Tuning a nanobody against a bacterial zinc ribbon protein

The target was a bacterial zinc ribbon domain-containing protein, or possibly one domain of it. The site combined loops near its N-terminus with helices bearing aromatic, methionine and polar side chains.

Target sequence: MSTNTATCESCSMPIETGRYCEYCTDEYGALQDFDTRFAAMVSWQQRSNPGQSRAEAEAQTREFMSGMPAWRDHPALR

Starting nanobody: QVQLVESGGGVVQPGRSLRLSCAASGFTGIIAFMGWYRQAPGKQRELVASIHIFADVINYADSVKGRFTISRDNSKNTMYLQMNSLKPEDTAVYYCATSSSGNYDNNLYWGQGTQVTVSS

Co-folded model of the target and the binder:
Amino acid sequence: MSTNTATCESCSMPIETGRYCEYCTDEYGALQDFDTRFAAMVSWQQRSNPGQSRAEAEAQTREFMSGMPAWRDHPALR
Amino acid sequence: QVQLVESGGGVVQPGRSLRLSCAASGFTGIIAFMGWYRQAPGKQRELVASIHIFADVINYADSVKGRFTISRDNSKNTMYLQMNSLKPEDTAVYYCATSSSGNYDNNLYWGQGTQVTVSS
């Protein structure tokens, strides 16, 4: 009953409605483009892990996005 | 087999502390979201605290801000909830929940829960 929680197809954040969370959408509610979302995810990861190199943060972000429905078939991840 | 195992629950008096642990195993890919939820008798399950490594967000329910702290092991397979200044209204079953890019199925994976009881 209360255990059914949908998740964002871009970043896996729990959501109430739709396919994407507020962090992955623009002001119109549309999914951000790949470059925008990728840059944001890398930036936030680096702020949380100051000792992590940019290259490490990018690699981890690509691995994550490669598994997500919004991104896994995106040309930038091929 | 994906699995989440909570531990650290128990019966304590008001004002005391407990530390909950959640060990995740069997997941592939990267675990981005981890959260603690709780459900008291007759109430709906509510988010208590969560952390997300790709959104710069650590969330706390208003009722626990300043008292509870969520943290995550550097290995990223274990998270903790430090619960200080416990109150009777914190009595609930506490569940951990997560999602990963390797096991994504448009839902959270849930543990079985650990009981926390705060009573005088």

All structures and changes in binding here were computed, not measured. Numbering runs sequentially along each chain rather than by an antibody scheme. Each mutant was built on and compared with the incumbent, the best design so far, and only helpful mutants were carried forward.

Y104S+N106G, in CDR3, was predicted to be harmless. Ser104 gave up the tyrosine's hydrogen bonds to target Thr7 and Cys8 and its packing against Ser12, Met68 and Pro69. Gly106 bonded to target Thr7 through its backbone, and binder Ser99 to target Ser12, which may have compensated.

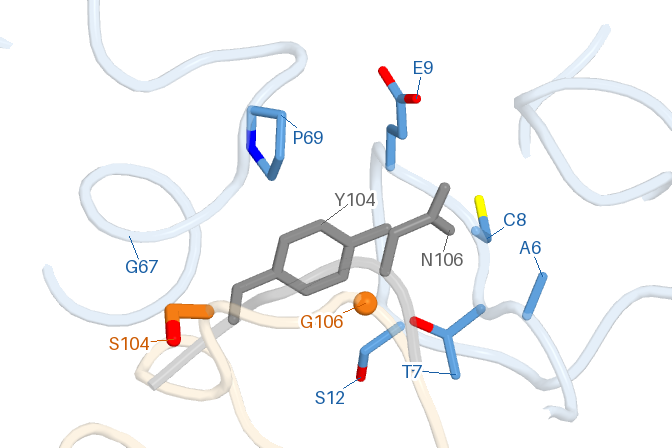
Y104S+N106G, with old side chains gray, new ones orange, and target residues including Thr7, Cys8 and Pro69 blue. In every panel, a dashed line is a polar contact in that particular model; the text follows the consensus of the predictions, so the two can differ.

L108Q was predicted to be harmful. In CDR3, Leu108 had rested against target Thr5, Thr7 and Pro14, whereas glutamine reached only Pro14, and neighboring binder Asn107 lost its hydrogen bonds. A nonpolar side chain probably suited the threonine methyl groups and proline ring better.

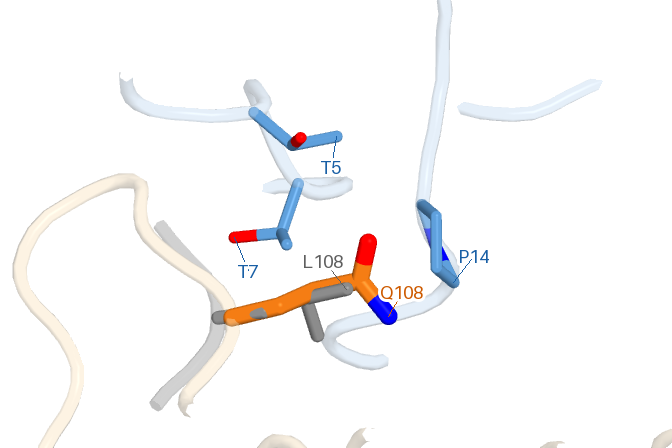
L108Q beside target Thr5, Thr7 and Pro14.

The prediction for S101V, also in CDR3, was harmful. Serine had fitted against target Phe64, Gly67 and Met68, but valine kept only Phe64. That a larger residue touched less suggests there was little room for branching.

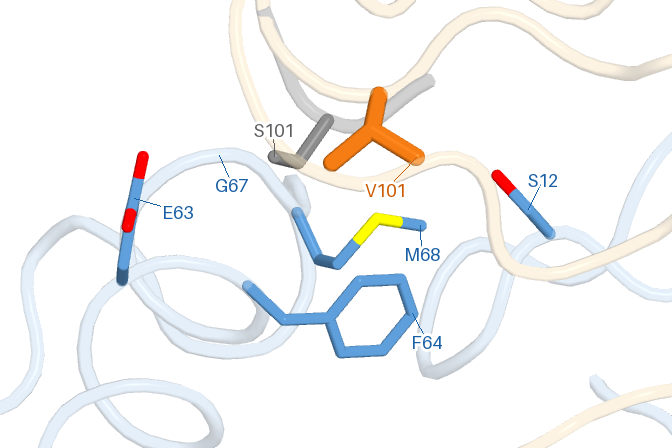
S101V with target Phe64, Gly67 and Met68.

H52Q+G102D was predicted to be very harmful. In CDR2, glutamine stayed against target Met13 but lost the histidine's packing and hydrogen bond with Cys11. Asp102, in CDR3, merely grazed target Gly67. Either substitution could have been responsible.

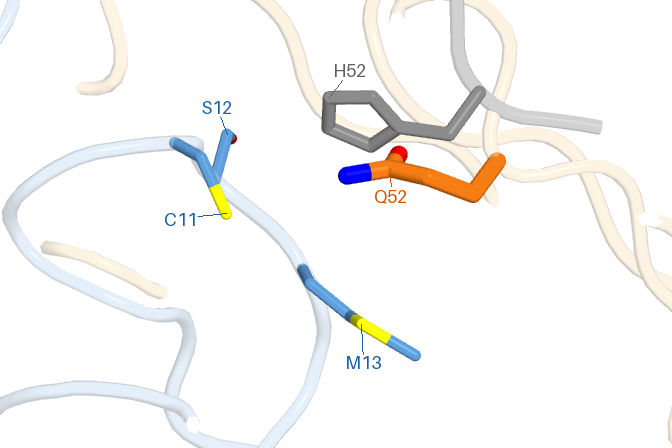
H52Q near target Cys11, Ser12 and Met13.

H52M came out as harmful in the prediction. Like glutamine, methionine retained target Met13 and let go of Cys11. Histidine seems to have supplied something neither reproduced: a flat ring that packed while hydrogen bonding to the target backbone.

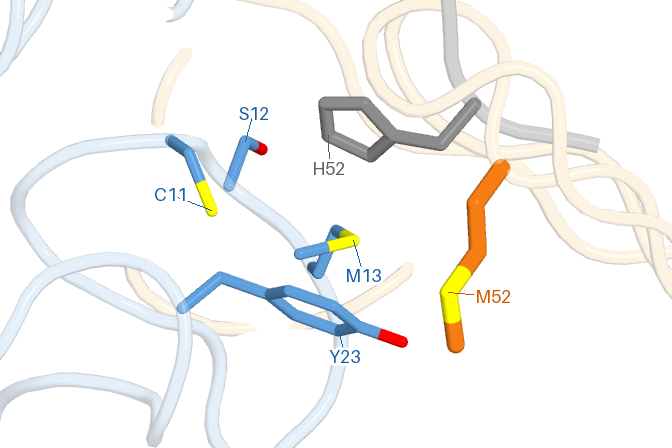
H52M near target Cys11, Met13 and Tyr23.

V57S was predicted to be helpful, and the mutant became the incumbent. This CDR2 valine had leaned on target Tyr23, while serine made no lasting contact, and binder Phe33 lost touch with target Met13. The contacts did not explain the gain.

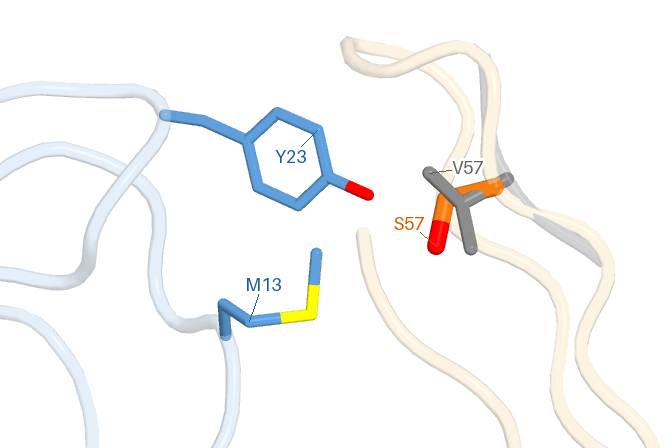
V57S beside target Met13 and Tyr23.

For S99I, the predicted effect was severely harmful. The CDR3 serine had only brushed target Ser12, and isoleucine packed against both Ser12 and Pro14. However, binder Ser101 came away from target Gly67 and Met68, so the added bulk may have displaced the loop.

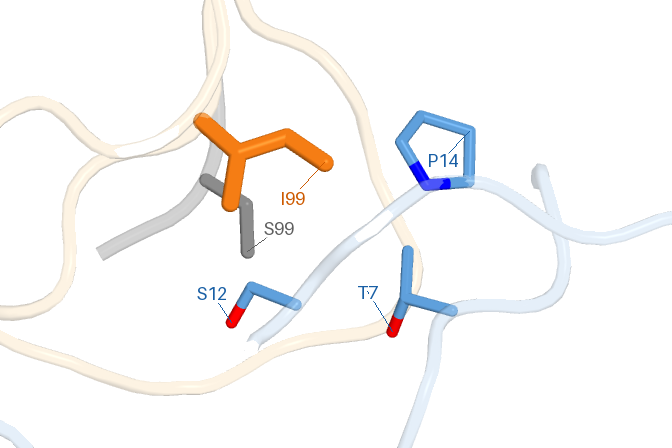
S99I with target Thr7, Ser12 and Pro14.

N107S was predicted to be harmless. Both CDR3 residues hydrogen bonded to target Thr7 through their own backbone, which probably explains why shortening the side chain mattered little.

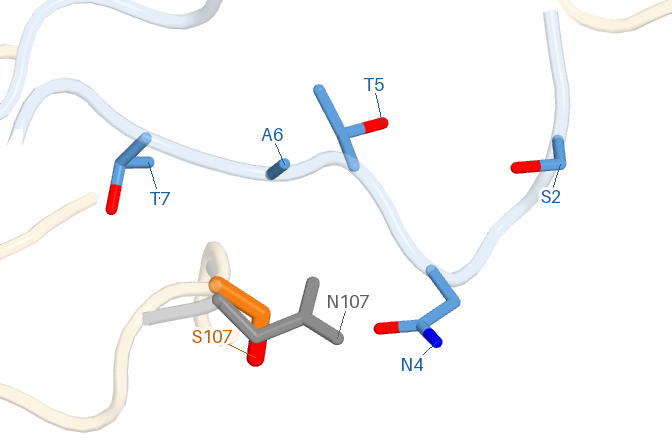
N107S along target Asn4, Thr5, Ala6 and Thr7.

In CDR1, I30L was predicted to be harmful. Leucine kept the isoleucine's contacts with target Glu63 and Phe64 and added Gln60. Binder Tyr104 lost its bond to target Cys8, but other contacts appeared, leaving no clear cause.

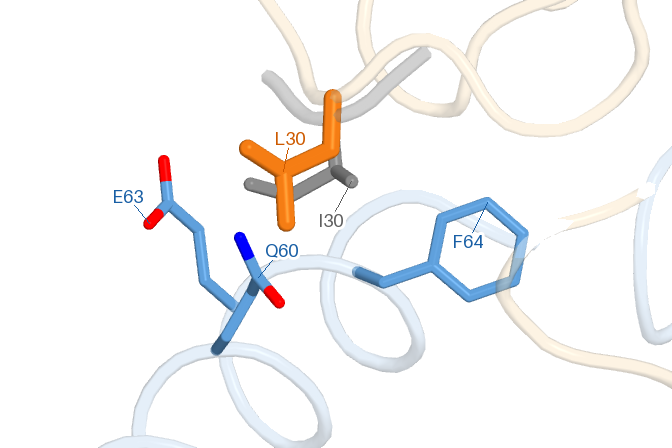
I30L against target Gln60, Glu63 and Phe64.

F54N was predicted to be strongly harmful. The CDR2 phenylalanine had nestled among target Met41, Gln45, Thr61 and Phe64. Asparagine instead lay against target Cys11 and Tyr23 and bonded to Arg37. That polar contact was apparently a poor exchange for a large ring packed against the helices.

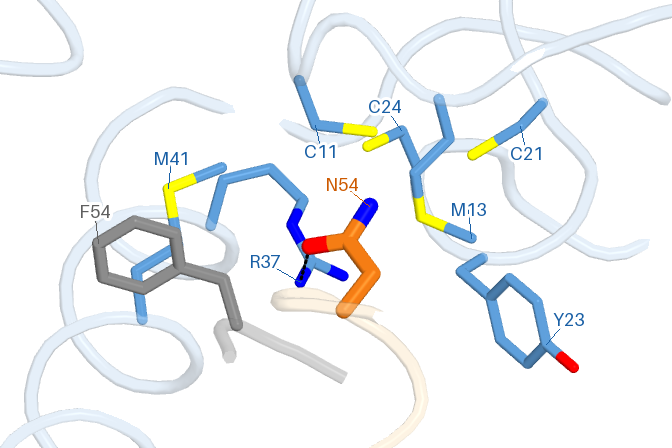
F54N, with the old binder laid onto the new pose, near target Cys11, Tyr23 and Arg37.

F54Y was neutral in the prediction. Tyrosine still met target Met41, Gln45 and Phe64, though no longer Thr61. Set beside the asparagine result, this suggests that the aromatic ring mattered and an added hydroxyl was tolerated.

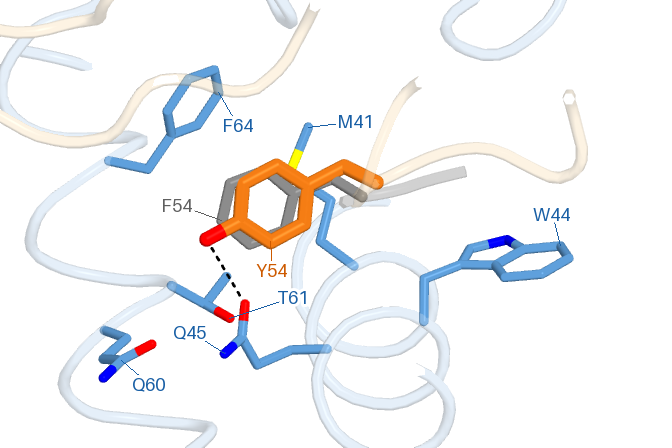
F54Y among target Met41, Gln45, Thr61 and Phe64.

A55P, in CDR2, was predicted to be very harmful. Proline touched target Tyr23 as alanine had, but the nanobody shifted on the target, and binder His52 lost its bond to target Cys11. Proline restricts the backbone and lacks an amide hydrogen, so it may have distorted the loop.

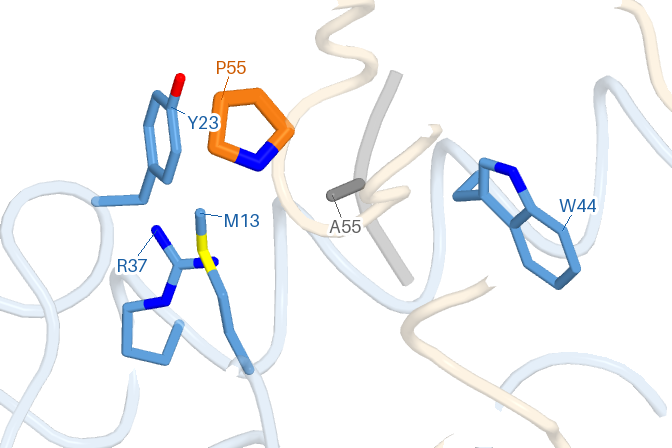
A55P near target Met13, Tyr23 and Trp44.

At the same position, A55V was predicted to be harmless. Valine kept target Tyr23 and also reached Met13, but the extra nonpolar contact brought no clear advantage.

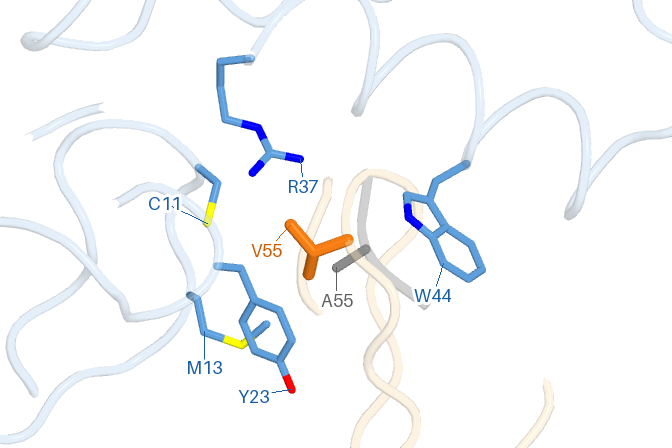
A55V near target Cys11, Met13 and Tyr23.

The prediction for A55W+Y104G was severely harmful. Tryptophan extended beyond target Tyr23 to Cys11, Met13 and Cys24, while Gly104 lost all the tyrosine's hydrogen bonds and packing. Removing that tyrosine had been tolerated in Y104S+N106G, so crowding by tryptophan or a floppier CDR3 might have been responsible, but the two could not be separated.

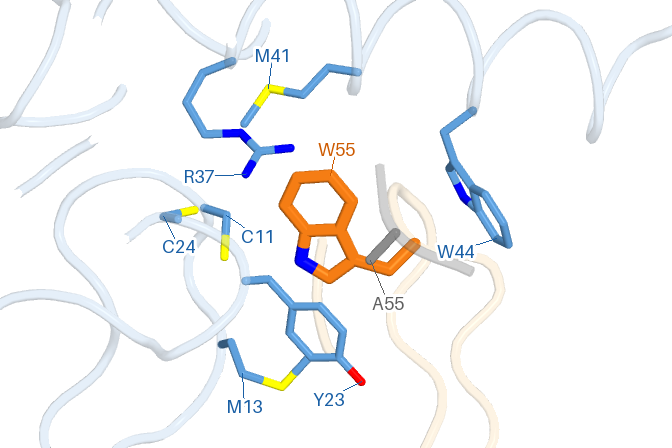
A55W with target Cys11, Met13, Tyr23 and Cys24.

A32L+N107Q was predicted to be very harmful. In CDR1, Leu32 met target Phe64 as alanine had, while Gln107 kept the bond to target Thr7 and added one to Asn4. Binder Ile30, Phe54 and Ser101 all lost some contact with the helices, hinting at crowding around leucine, although neither substitution was tested alone.

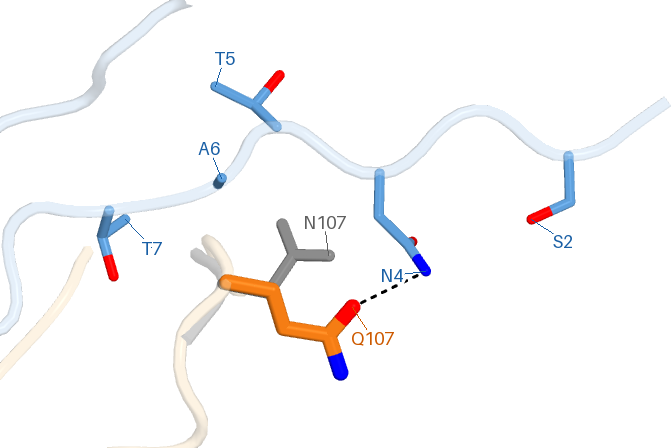
N107Q along target Asn4, Thr5 and Thr7.

F33A was predicted to be strongly harmful. The CDR1 phenylalanine had lain against target Pro14, a typically favorable pairing of rings. The mutant could not be placed reliably on the target, so its contacts were unknown, but the ring may have been an anchor.

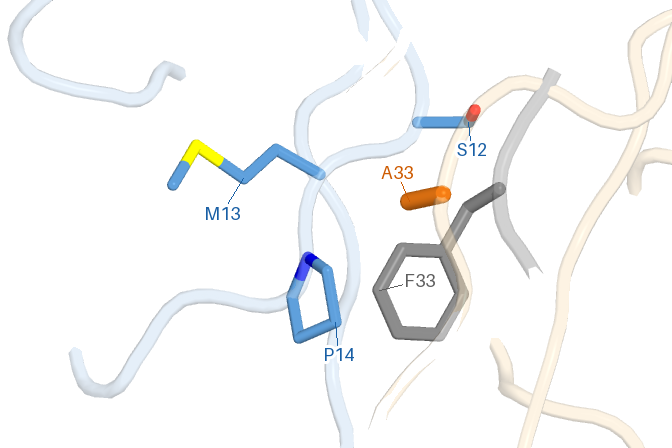
F33A with target Ser12, Met13 and Pro14.

N106L came out as harmless in the prediction. Leucine traded the asparagine's hydrogen bond to target Glu9 for packing against Glu9 and Pro69. Backbone pairing with target Thr7 persisted, as seen with glycine, suggesting that the main chain mattered most here.

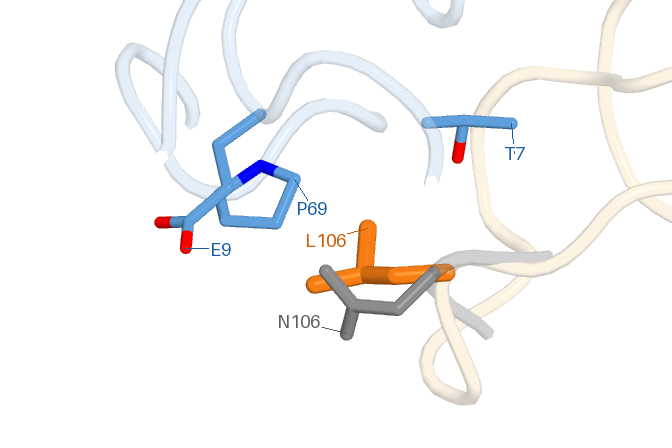
N106L beside target Thr7, Glu9 and Pro69.

N107Y was predicted to be helpful and joined V57S in the incumbent. Position 107 lost its backbone bond to target Thr7, but tyrosine lay along Asn4, Thr5 and Ala6, and binder Asn106 gained a bond to target Thr7. The broad ring probably covered this stretch as asparagine and serine could not.

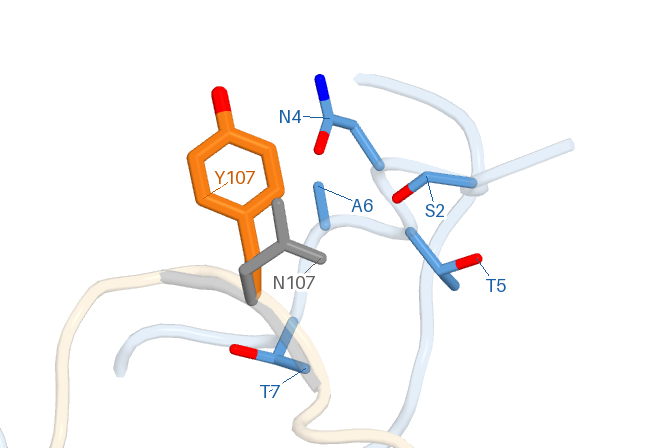
N107Y along target Asn4, Thr5, Ala6 and Thr7.

A55I+S99G was predicted to be helpful, and both substitutions were kept. Isoleucine reached target Cys11 and Met13 as well as Tyr23. The backbones of binder Ile55 and His52 bonded to target Trp44, and binder Asp56 formed a salt bridge with target Arg47. Gly99, like serine, only skimmed target Ser12, and binder Tyr104 lost its bonds to target Thr7. Better nonpolar filling at 55 is a plausible reason, but glycine may also have contributed.

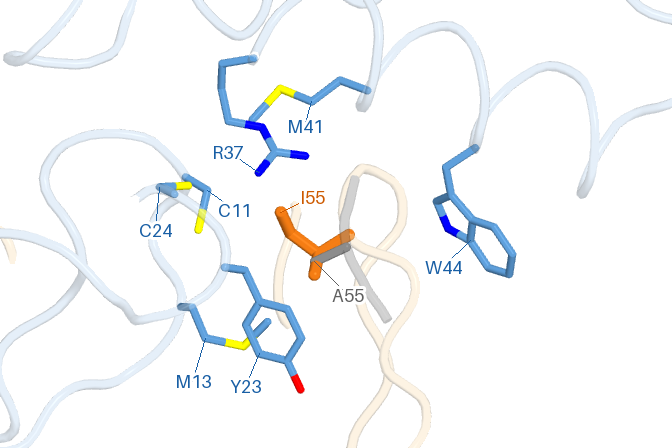
A55I among target Cys11, Met13, Tyr23 and Trp44.

The best design overall carried A55I+V57S+S99G+N107Y. It was predicted to bind far better than the starting nanobody, with a confidently modelled interface.

Final nanobody: QVQLVESGGGVVQPGRSLRLSCAASGFTGIIAFMGWYRQAPGKQRELVASIHIFIDSINYADSVKGRFTISRDNSKNTMYLQMNSLKPEDTAVYYCATGSSGNYDNYLYWGQGTQVTVSS

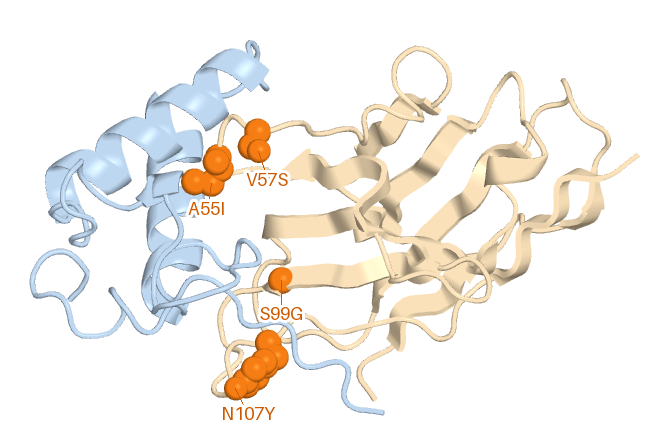
The final complex, with the target pale blue, the binder pale orange and the side chains that differ from the start as orange spheres.

Against this target, the predictions favored a binder with an aromatic ring at 54 facing target Met41 and Phe64, phenylalanine at 33 over target Pro14, and histidine at 52 bonding to the backbone of target Cys11. Isoleucine was preferred to leucine at binder position 30. Along the target's N-terminal stretch, they favored backbone hydrogen bonding from binder position 106, tyrosine at 107 and leucine at 108. They also favored serine at 57, which bonded to target Tyr23 in the final model, and a medium-sized nonpolar residue at 55 together with glycine at 99.

The binder changes to avoid, by the same predictions, were branched bulk at 99 or 101, proline at 55, a polar amide at 54 or 108, and loss of the ring at 33 or 52. Extra contact at a single residue was an unreliable guide, since it sometimes came at the expense of the fit nearby.